# Reading a minibinder interface: a Fis family transcriptional regulator

The target, a Fis family transcriptional regulator: MPPNKRNQSQVEQRLIKALTKACETAKKHIEGFVWLTHAADYETFPAGFKVVWVFDTQDNKDFALADGAAGYMVDLTEKALKNADVKVRNVATYVYYDSEEECQRTDSGNWPQRMARKGANRKK

The starting minibinder, 88 residues long: SLSAEAKAALAKVEAVAKRRGYNNVELEKAYIDRDDDGEIEGFLFVLYDEDNDRTTIYYKADGEVISQGEFGDEIDDFDDLEELDVDQ

The site centres on a target helix, running through Q8, Q13, I16, K17, T20 and E24, and the neighbouring strand from W35 to A39. The binder lays its sheet against the helix, with its fourth strand alongside the target strand. Its long C-terminal loop follows the helix from target Q8 to Q13, while its first helix and the following loop reach target W111 and P112.

All structures and outcomes described here are computed, and none is measured. Each mutant is made from, and compared with, the current lead, which is initially the starting design.

## 1. I75L and D80N

This pair is predicted to be harmless but brings no gain, so the starting design remains the current lead. In the binder's long loop, leucine 75 keeps isoleucine's contacts with target Q8, S9 and E12 but loses Y42. Asparagine 80 meets target Q13 as aspartate does, with a backbone hydrogen bond that needs no charge.

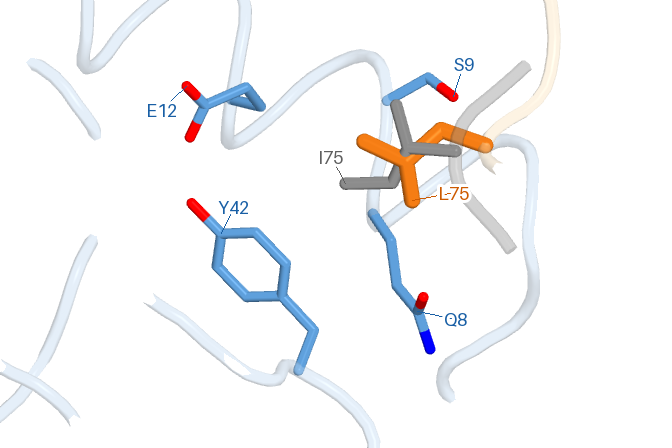
I75L beside target Q8, S9, E12 and Y42, with the old side chain in gray, the new one in orange and target residues in blue. In every panel, a dashed line is a polar contact in that particular model; only those that persist from model to model count as bonds in the text.

## 2. S67N and L81V

The predicted effect is neutral, and neither substitution is kept. On the binder's fourth strand, serine 67 touches only target T20, whereas asparagine also reaches L19, L36 and the backbone of I16. Losses may offset this gain: binder Q68 gives up a backbone hydrogen bond to target L36, and valine 81 trades packing against target Q13 for a backbone hydrogen bond.

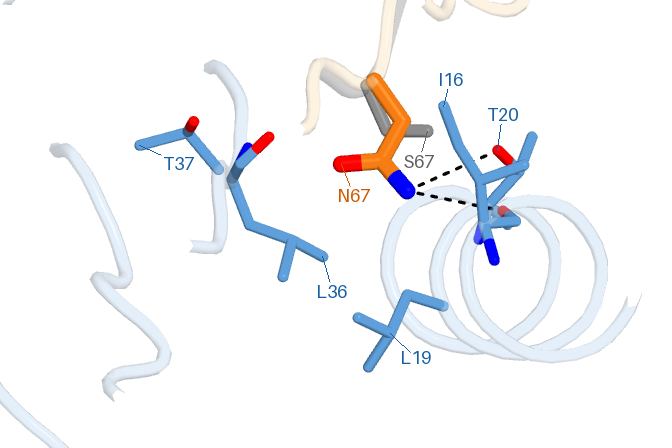
S67N among target I16, L19, T20, L36 and T37.

## 3. E64D and D77Y

These substitutions are predicted to be helpful, and the mutant becomes the current lead. Binder loop position 64 has no steady target contact in either form, and position 77 keeps its backbone hydrogen bond to target S9. The contacts do not explain the gain.

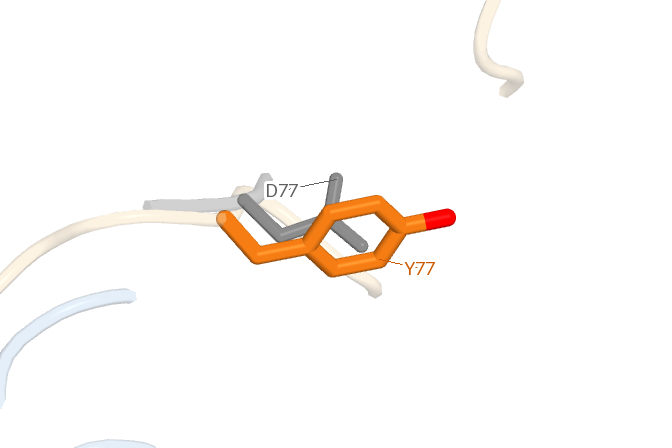
D77Y, with no target residue near enough to be drawn.

## 4. L44M and E74D

The changes are predicted to be harmless, with no advantage, and are set aside. Methionine 44, on the binder's second strand, only grazes the target helix, much like leucine. The shorter acid at loop position 74 forms a salt bridge with target K5 and escapes D41, but it stays near the like charge of target E43.

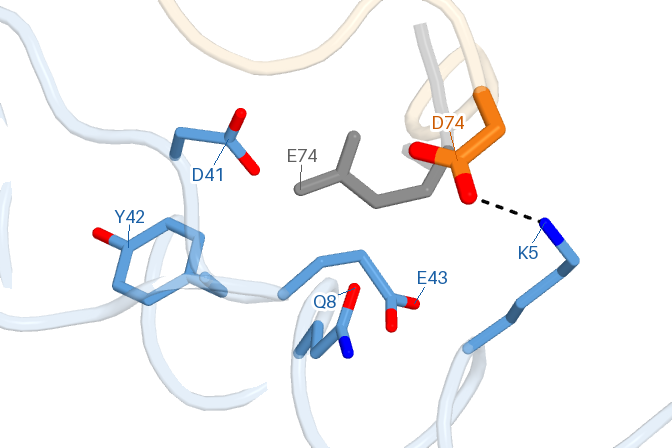
E74D with target K5, Q8, D41, Y42 and E43.

## 5. E70Q and F71K

Together these are predicted to be harmful, so the current lead stands. Binder E70 makes backbone hydrogen bonds with target H38 and A40, which glutamine merely brushes. Next door, lysine loses phenylalanine's contact with target E12. The loop appears to loosen beside the target strand, though either substitution could be responsible.

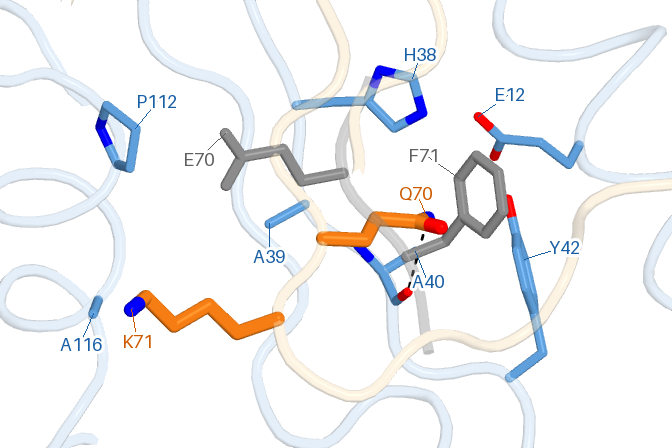
E70Q and F71K near target E12, H38, A39, A40, Y42 and P112.

## 6. S67Y and I75L

The combination is predicted to be helpful, and both substitutions join the current lead. Where serine 67 reaches only target T20, tyrosine lies against I16, L19 and T20 on the helix and L36, T37 and H38 on the strand, also hydrogen bonding to H38. Leucine 75 adds target E12 to its contacts, while binder Q68 loses its backbone pairing with target L36 and H38.

A ring with a polar tip plausibly suits this partly hydrophobic groove between helix and strand. That makes Y67 an attractive explanation, although its effect is not separated from that of L75.

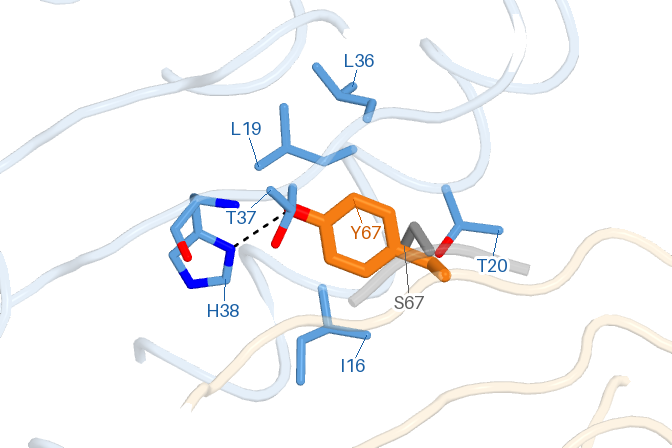
S67Y among target I16, L19, T20, L36, T37 and H38.

## 7. Y77I and F78N

Replacing these two loop aromatics is predicted to be harmful, and the mutant is dropped. Isoleucine 77 loses the contact with target M1 and the backbone hydrogen bond to S9. Asparagine 78 hydrogen bonds to target Q13 but no longer covers E12. Binder L75 and L81 also lose contacts, suggesting that the wider loop sits less snugly.

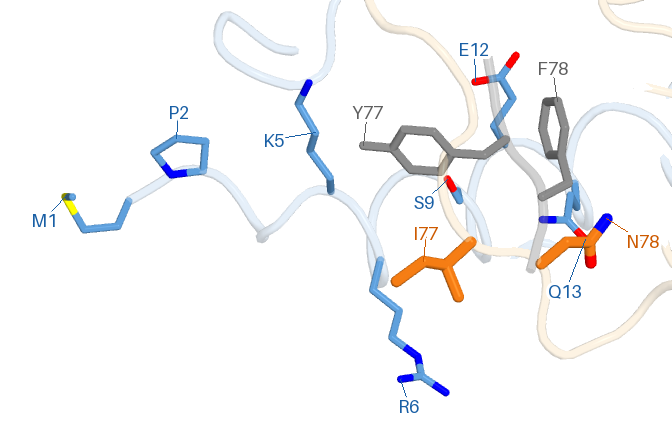
Y77I and F78N with target M1, R6, S9, E12 and Q13.

## 8. D79W and L81Y

A harmful effect is predicted, leaving the current lead in place. Tryptophan 79 rests against target R6 and Q10 but gives up aspartate's salt bridge to R6. Tyrosine 81 touches target Q13, as leucine does. In the binder's sheet, D33 and E41 both lose interactions with target K17, so the bulkier loop may carry a cost elsewhere.

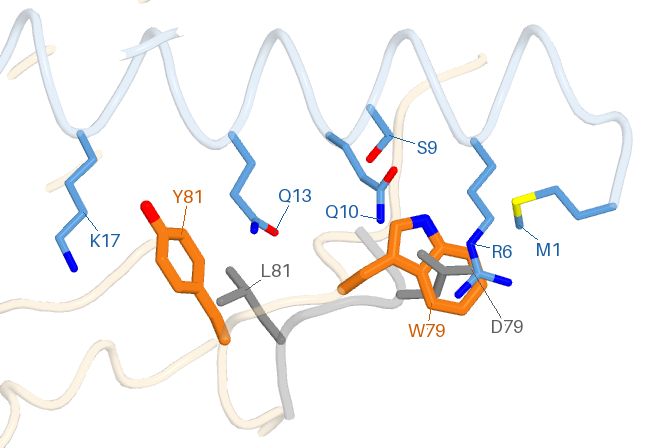
D79W and L81Y near target R6, Q10, Q13 and K17.

## 9. Y67S and G72P

This mutant is predicted to be harmful and is not kept. Returning binder position 67 to serine leaves only the contact with target T20, abandoning the rest of the groove. Proline 72 gains a contact with target D41 but also restricts the loop backbone. The emptied groove is a likely cause, with proline a possible contributor.

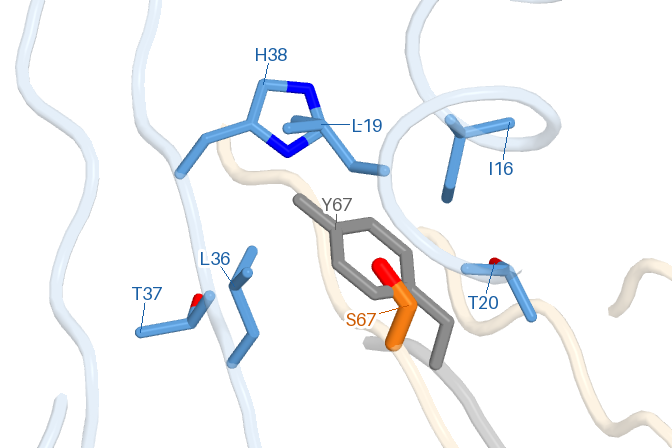
Y67S with target I16, L19, T20, L36, T37 and H38.

## 10. E41L and L81F

The pair is predicted to be very harmful and is discarded. On the binder's second strand, leucine cannot replace the salt bridge from E41 to target K17, and binder D33 and Y58 also stop packing against that lysine. Phenylalanine 81 keeps target Q13 and adds K17. The lost charge pairing may outweigh this added contact.

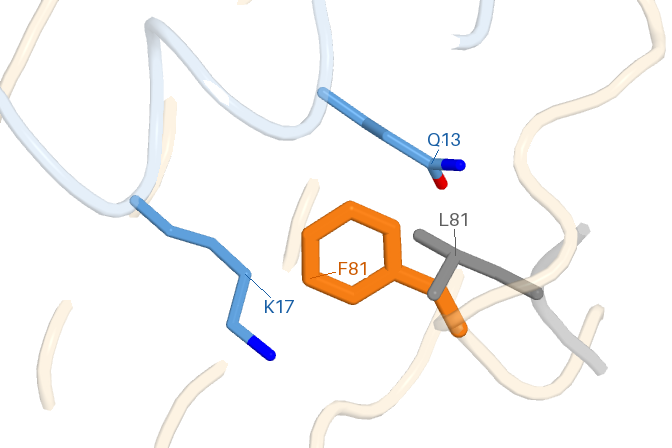
L81F beside target Q13 and K17.

## 11. Y67R and F78Y

These substitutions are predicted to be strongly harmful, and the current lead is unchanged. Arginine 67 still reaches target I16, L19, T20 and L36 and hydrogen bonds to H38, but it loses the ring's packing against T37 and H38. A flexible, charged chain probably suits this groove less well. Tyrosine 78 also loses target E12, so the blame may be shared.

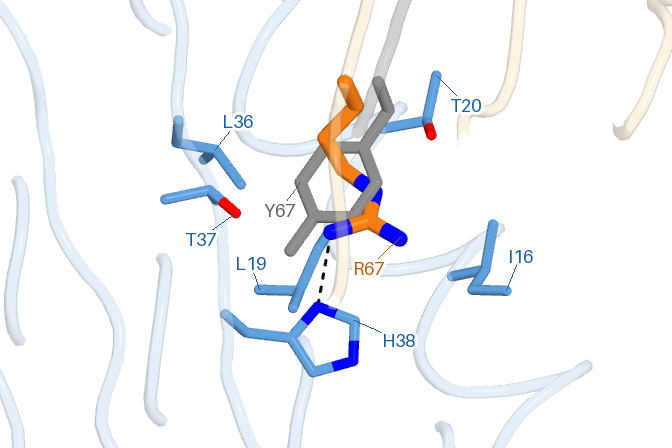
Y67R among target I16, L19, T20, L36, T37 and H38.

## 12. R20I and F71V

Here the predicted result is very harmful, and neither change is carried forward. In the binder's first helix, isoleucine 20 preserves arginine's contacts with target W35 and W111. In the current lead, binder F71 nestles against target W35, T37, W111, P112 and M115, whereas valine makes no lasting contact. Valine seems too short for this largely hydrophobic patch, though a cost from R20I cannot be excluded.

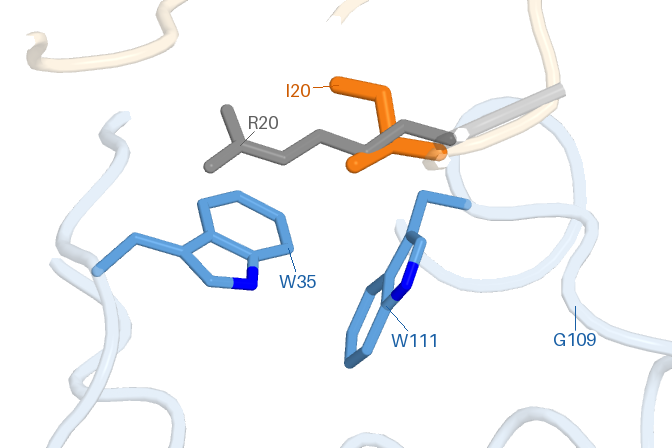
R20I near target W35, G109 and W111.

## 13. T56Y and L81S

The mutant is predicted to be severely harmful and is dropped. Threonine 56, on the binder's third strand, touches target I16, but tyrosine finds no steady partner. Serine 81 replaces packing against target Q13 with a hydrogen bond. The whole binder shifts, losing contacts with target K17 and T20, perhaps because the larger residue at 56 does not fit the original arrangement.

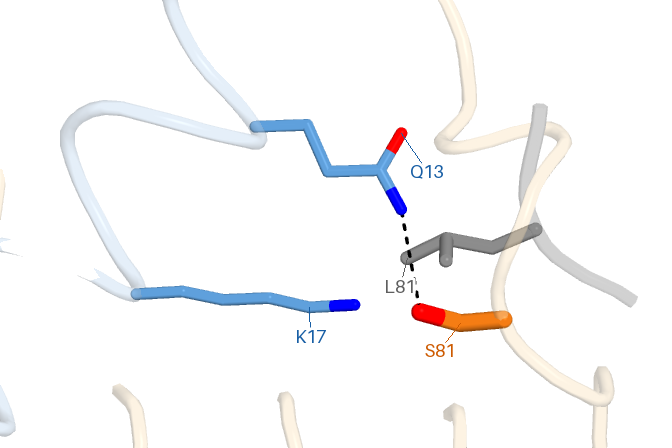
L81S beside target Q13 and K17.

## 14. N52Q and Y67R

A strongly harmful effect is predicted, so the current lead stays. Glutamine 52, on the binder's third strand, retains the contact with target P112. Arginine 67 hydrogen bonds to target L36 and H38 but loses packing against I16, T37 and H38. Y67R has now fared badly with two different partners, which suggests that hydrogen bonds cannot stand in for the ring.

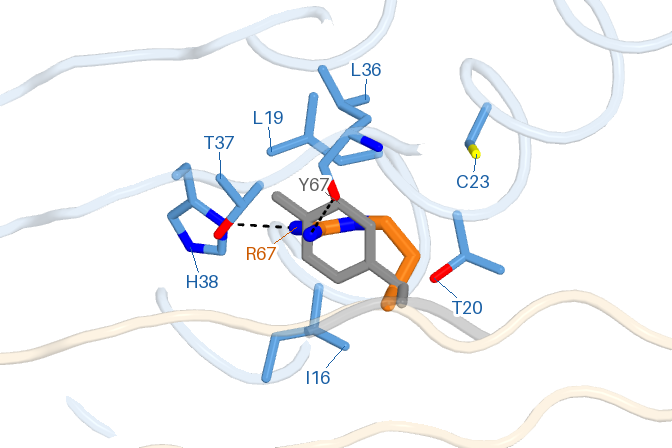
Y67R with target I16, L19, T20, C23, L36, T37 and H38.

## 15. R20W and E70Y

Adding these two aromatics is predicted to be harmful, and both are left out. Tryptophan 20 makes the same contacts with target W35 and W111 as arginine. Tyrosine 70 removes a like charge near target E12, touches T37, A39 and M115, and forms backbone hydrogen bonds with H38 and A40. These contacts look favorable and leave the outcome unexplained.

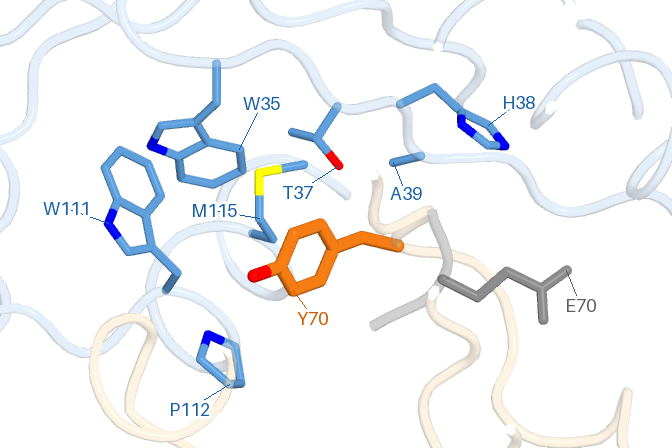
E70Y among target W35, T37, H38, A39 and M115.

## 16. G69S and Y77E

The two changes are predicted to be harmful and are not retained. Serine 69 exchanges glycine's backbone hydrogen bond to target T37 for a hydrogen bond to E12 and a contact with I16. Glutamate 77 keeps the backbone bond to target S9 but loses M1. The cost may lie in losing glycine's backbone freedom, or in adding charge to an already acidic binder loop.

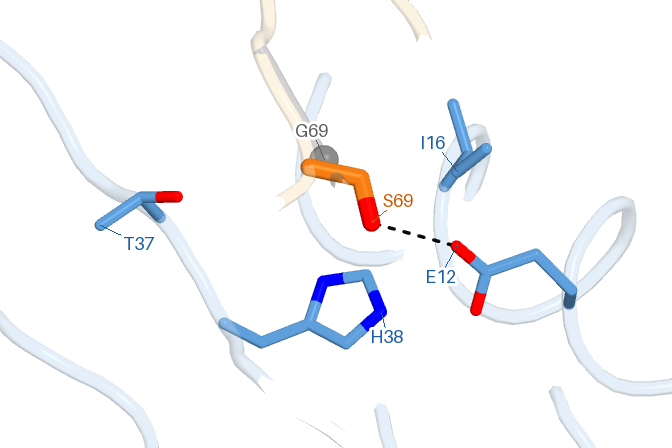
G69S near target E12, I16, T37 and H38.

## 17. R20I and D80E

This combination is predicted to be very harmful and is set aside. Isoleucine 20 again keeps target W35 and W111, while glutamate 80 trades a hydrogen bond to target Q10 for contacts with Q13. Elsewhere, binder Y67 loses part of its hold on the target strand. Every mutant replacing binder R20 has fared worse, hinting that arginine matters, although its own contacts do not show why.

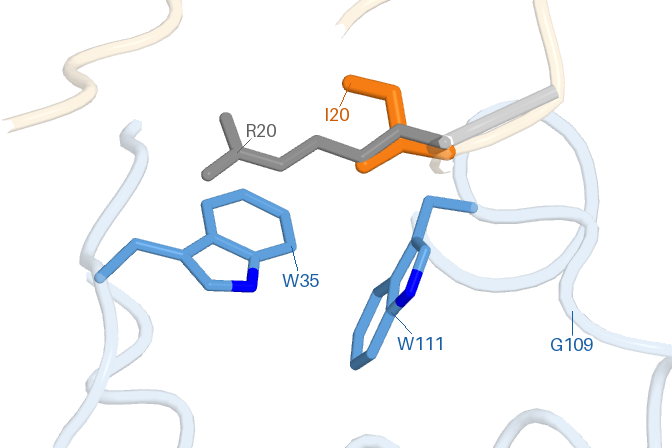
R20I with target W35, G109 and W111.

## 18. D79P and L81F

The pair is predicted to be helpful, and this mutant becomes the current lead. Proline 79 gives up the salt bridge to target R6 and only skims the helix, but neighbouring binder D80 gains hydrogen bonds to target Q13. Phenylalanine 81 spans target Q13 and K17, where leucine reaches only Q13.

Proline may steady the loop while the ring extends its coverage, but neither is tested alone. L81F also occurs in mutant 10, which points toward E41L as the trouble there.

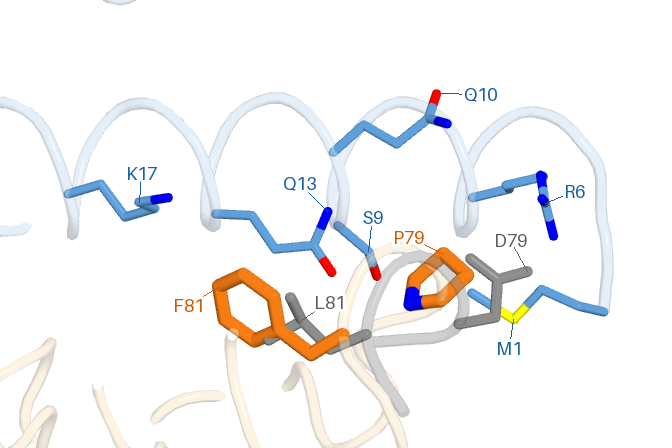
D79P and L81F near target R6, S9, Q10, Q13 and K17.

## 19. D64E and L75V

These substitutions are predicted to be harmful, so the current lead holds. Binder position 64 again has no steady target contact. Valine 75 keeps target Q8 and E12 but loses Y42. Its shorter reach may matter, yet mutant 1 loses that same contact without harm, so Y42 alone is an incomplete explanation.

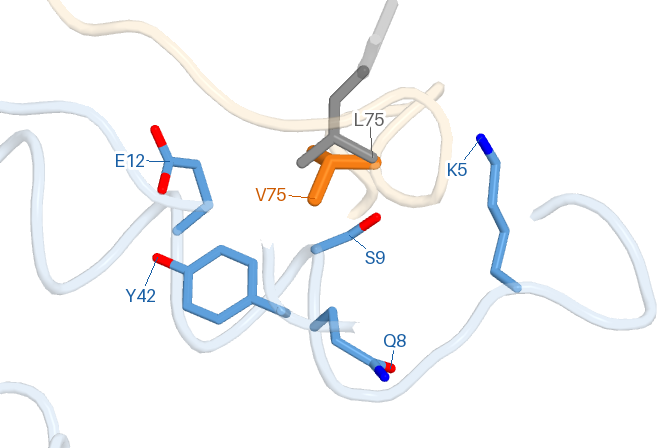
L75V with target K5, Q8, S9, E12 and Y42.

## The resulting design and what the target favors

The best design overall is mutant 18, which carries E64D, S67Y, I75L, D77Y, D79P and L81F. It is predicted to be far better than the start, and its interface is modelled with confidence.

Its sequence: SLSAEAKAALAKVEAVAKRRGYNNVELEKAYIDRDDDGEIEGFLFVLYDEDNDRTTIYYKADGDVIYQGEFGDELDYFPDFEELDVDQ

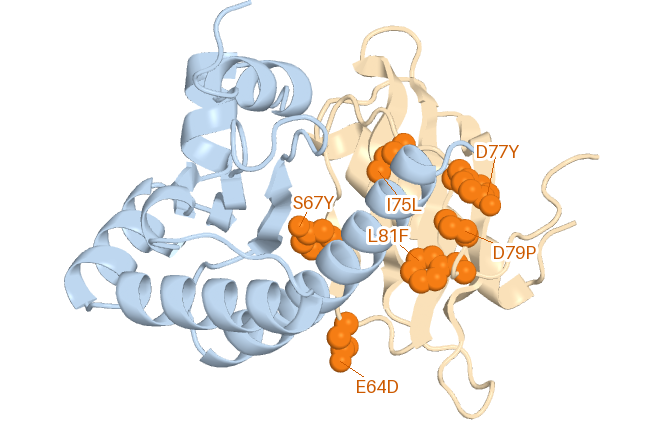
The whole final complex, with the target in pale blue, the binder in pale orange and side chains that differ from the start as orange spheres.

Because substitutions come in pairs, preferences at single positions are inferences. The predictions favor aromatic side chains at two anchor points: binder Y67 in the groove between the target's helix and strand, and binder F71 on the patch formed by target W35, W111, P112 and M115. They also favor designs that keep complementary charges along the helix, with binder D33 and E41 facing target K17 and binder K60 facing target E24.

In the binder's long loop, the favored combination is leucine at 75, aromatic rings at 77, 78 and 81, and proline at 79, with D80 hydrogen bonding to target Q13. Binder R20, T56, G69 and E70 appear best left alone. The predictions argue against serine or arginine at binder position 67, valine or lysine at 71, a bulky ring at 56, and removal of the acid at 41.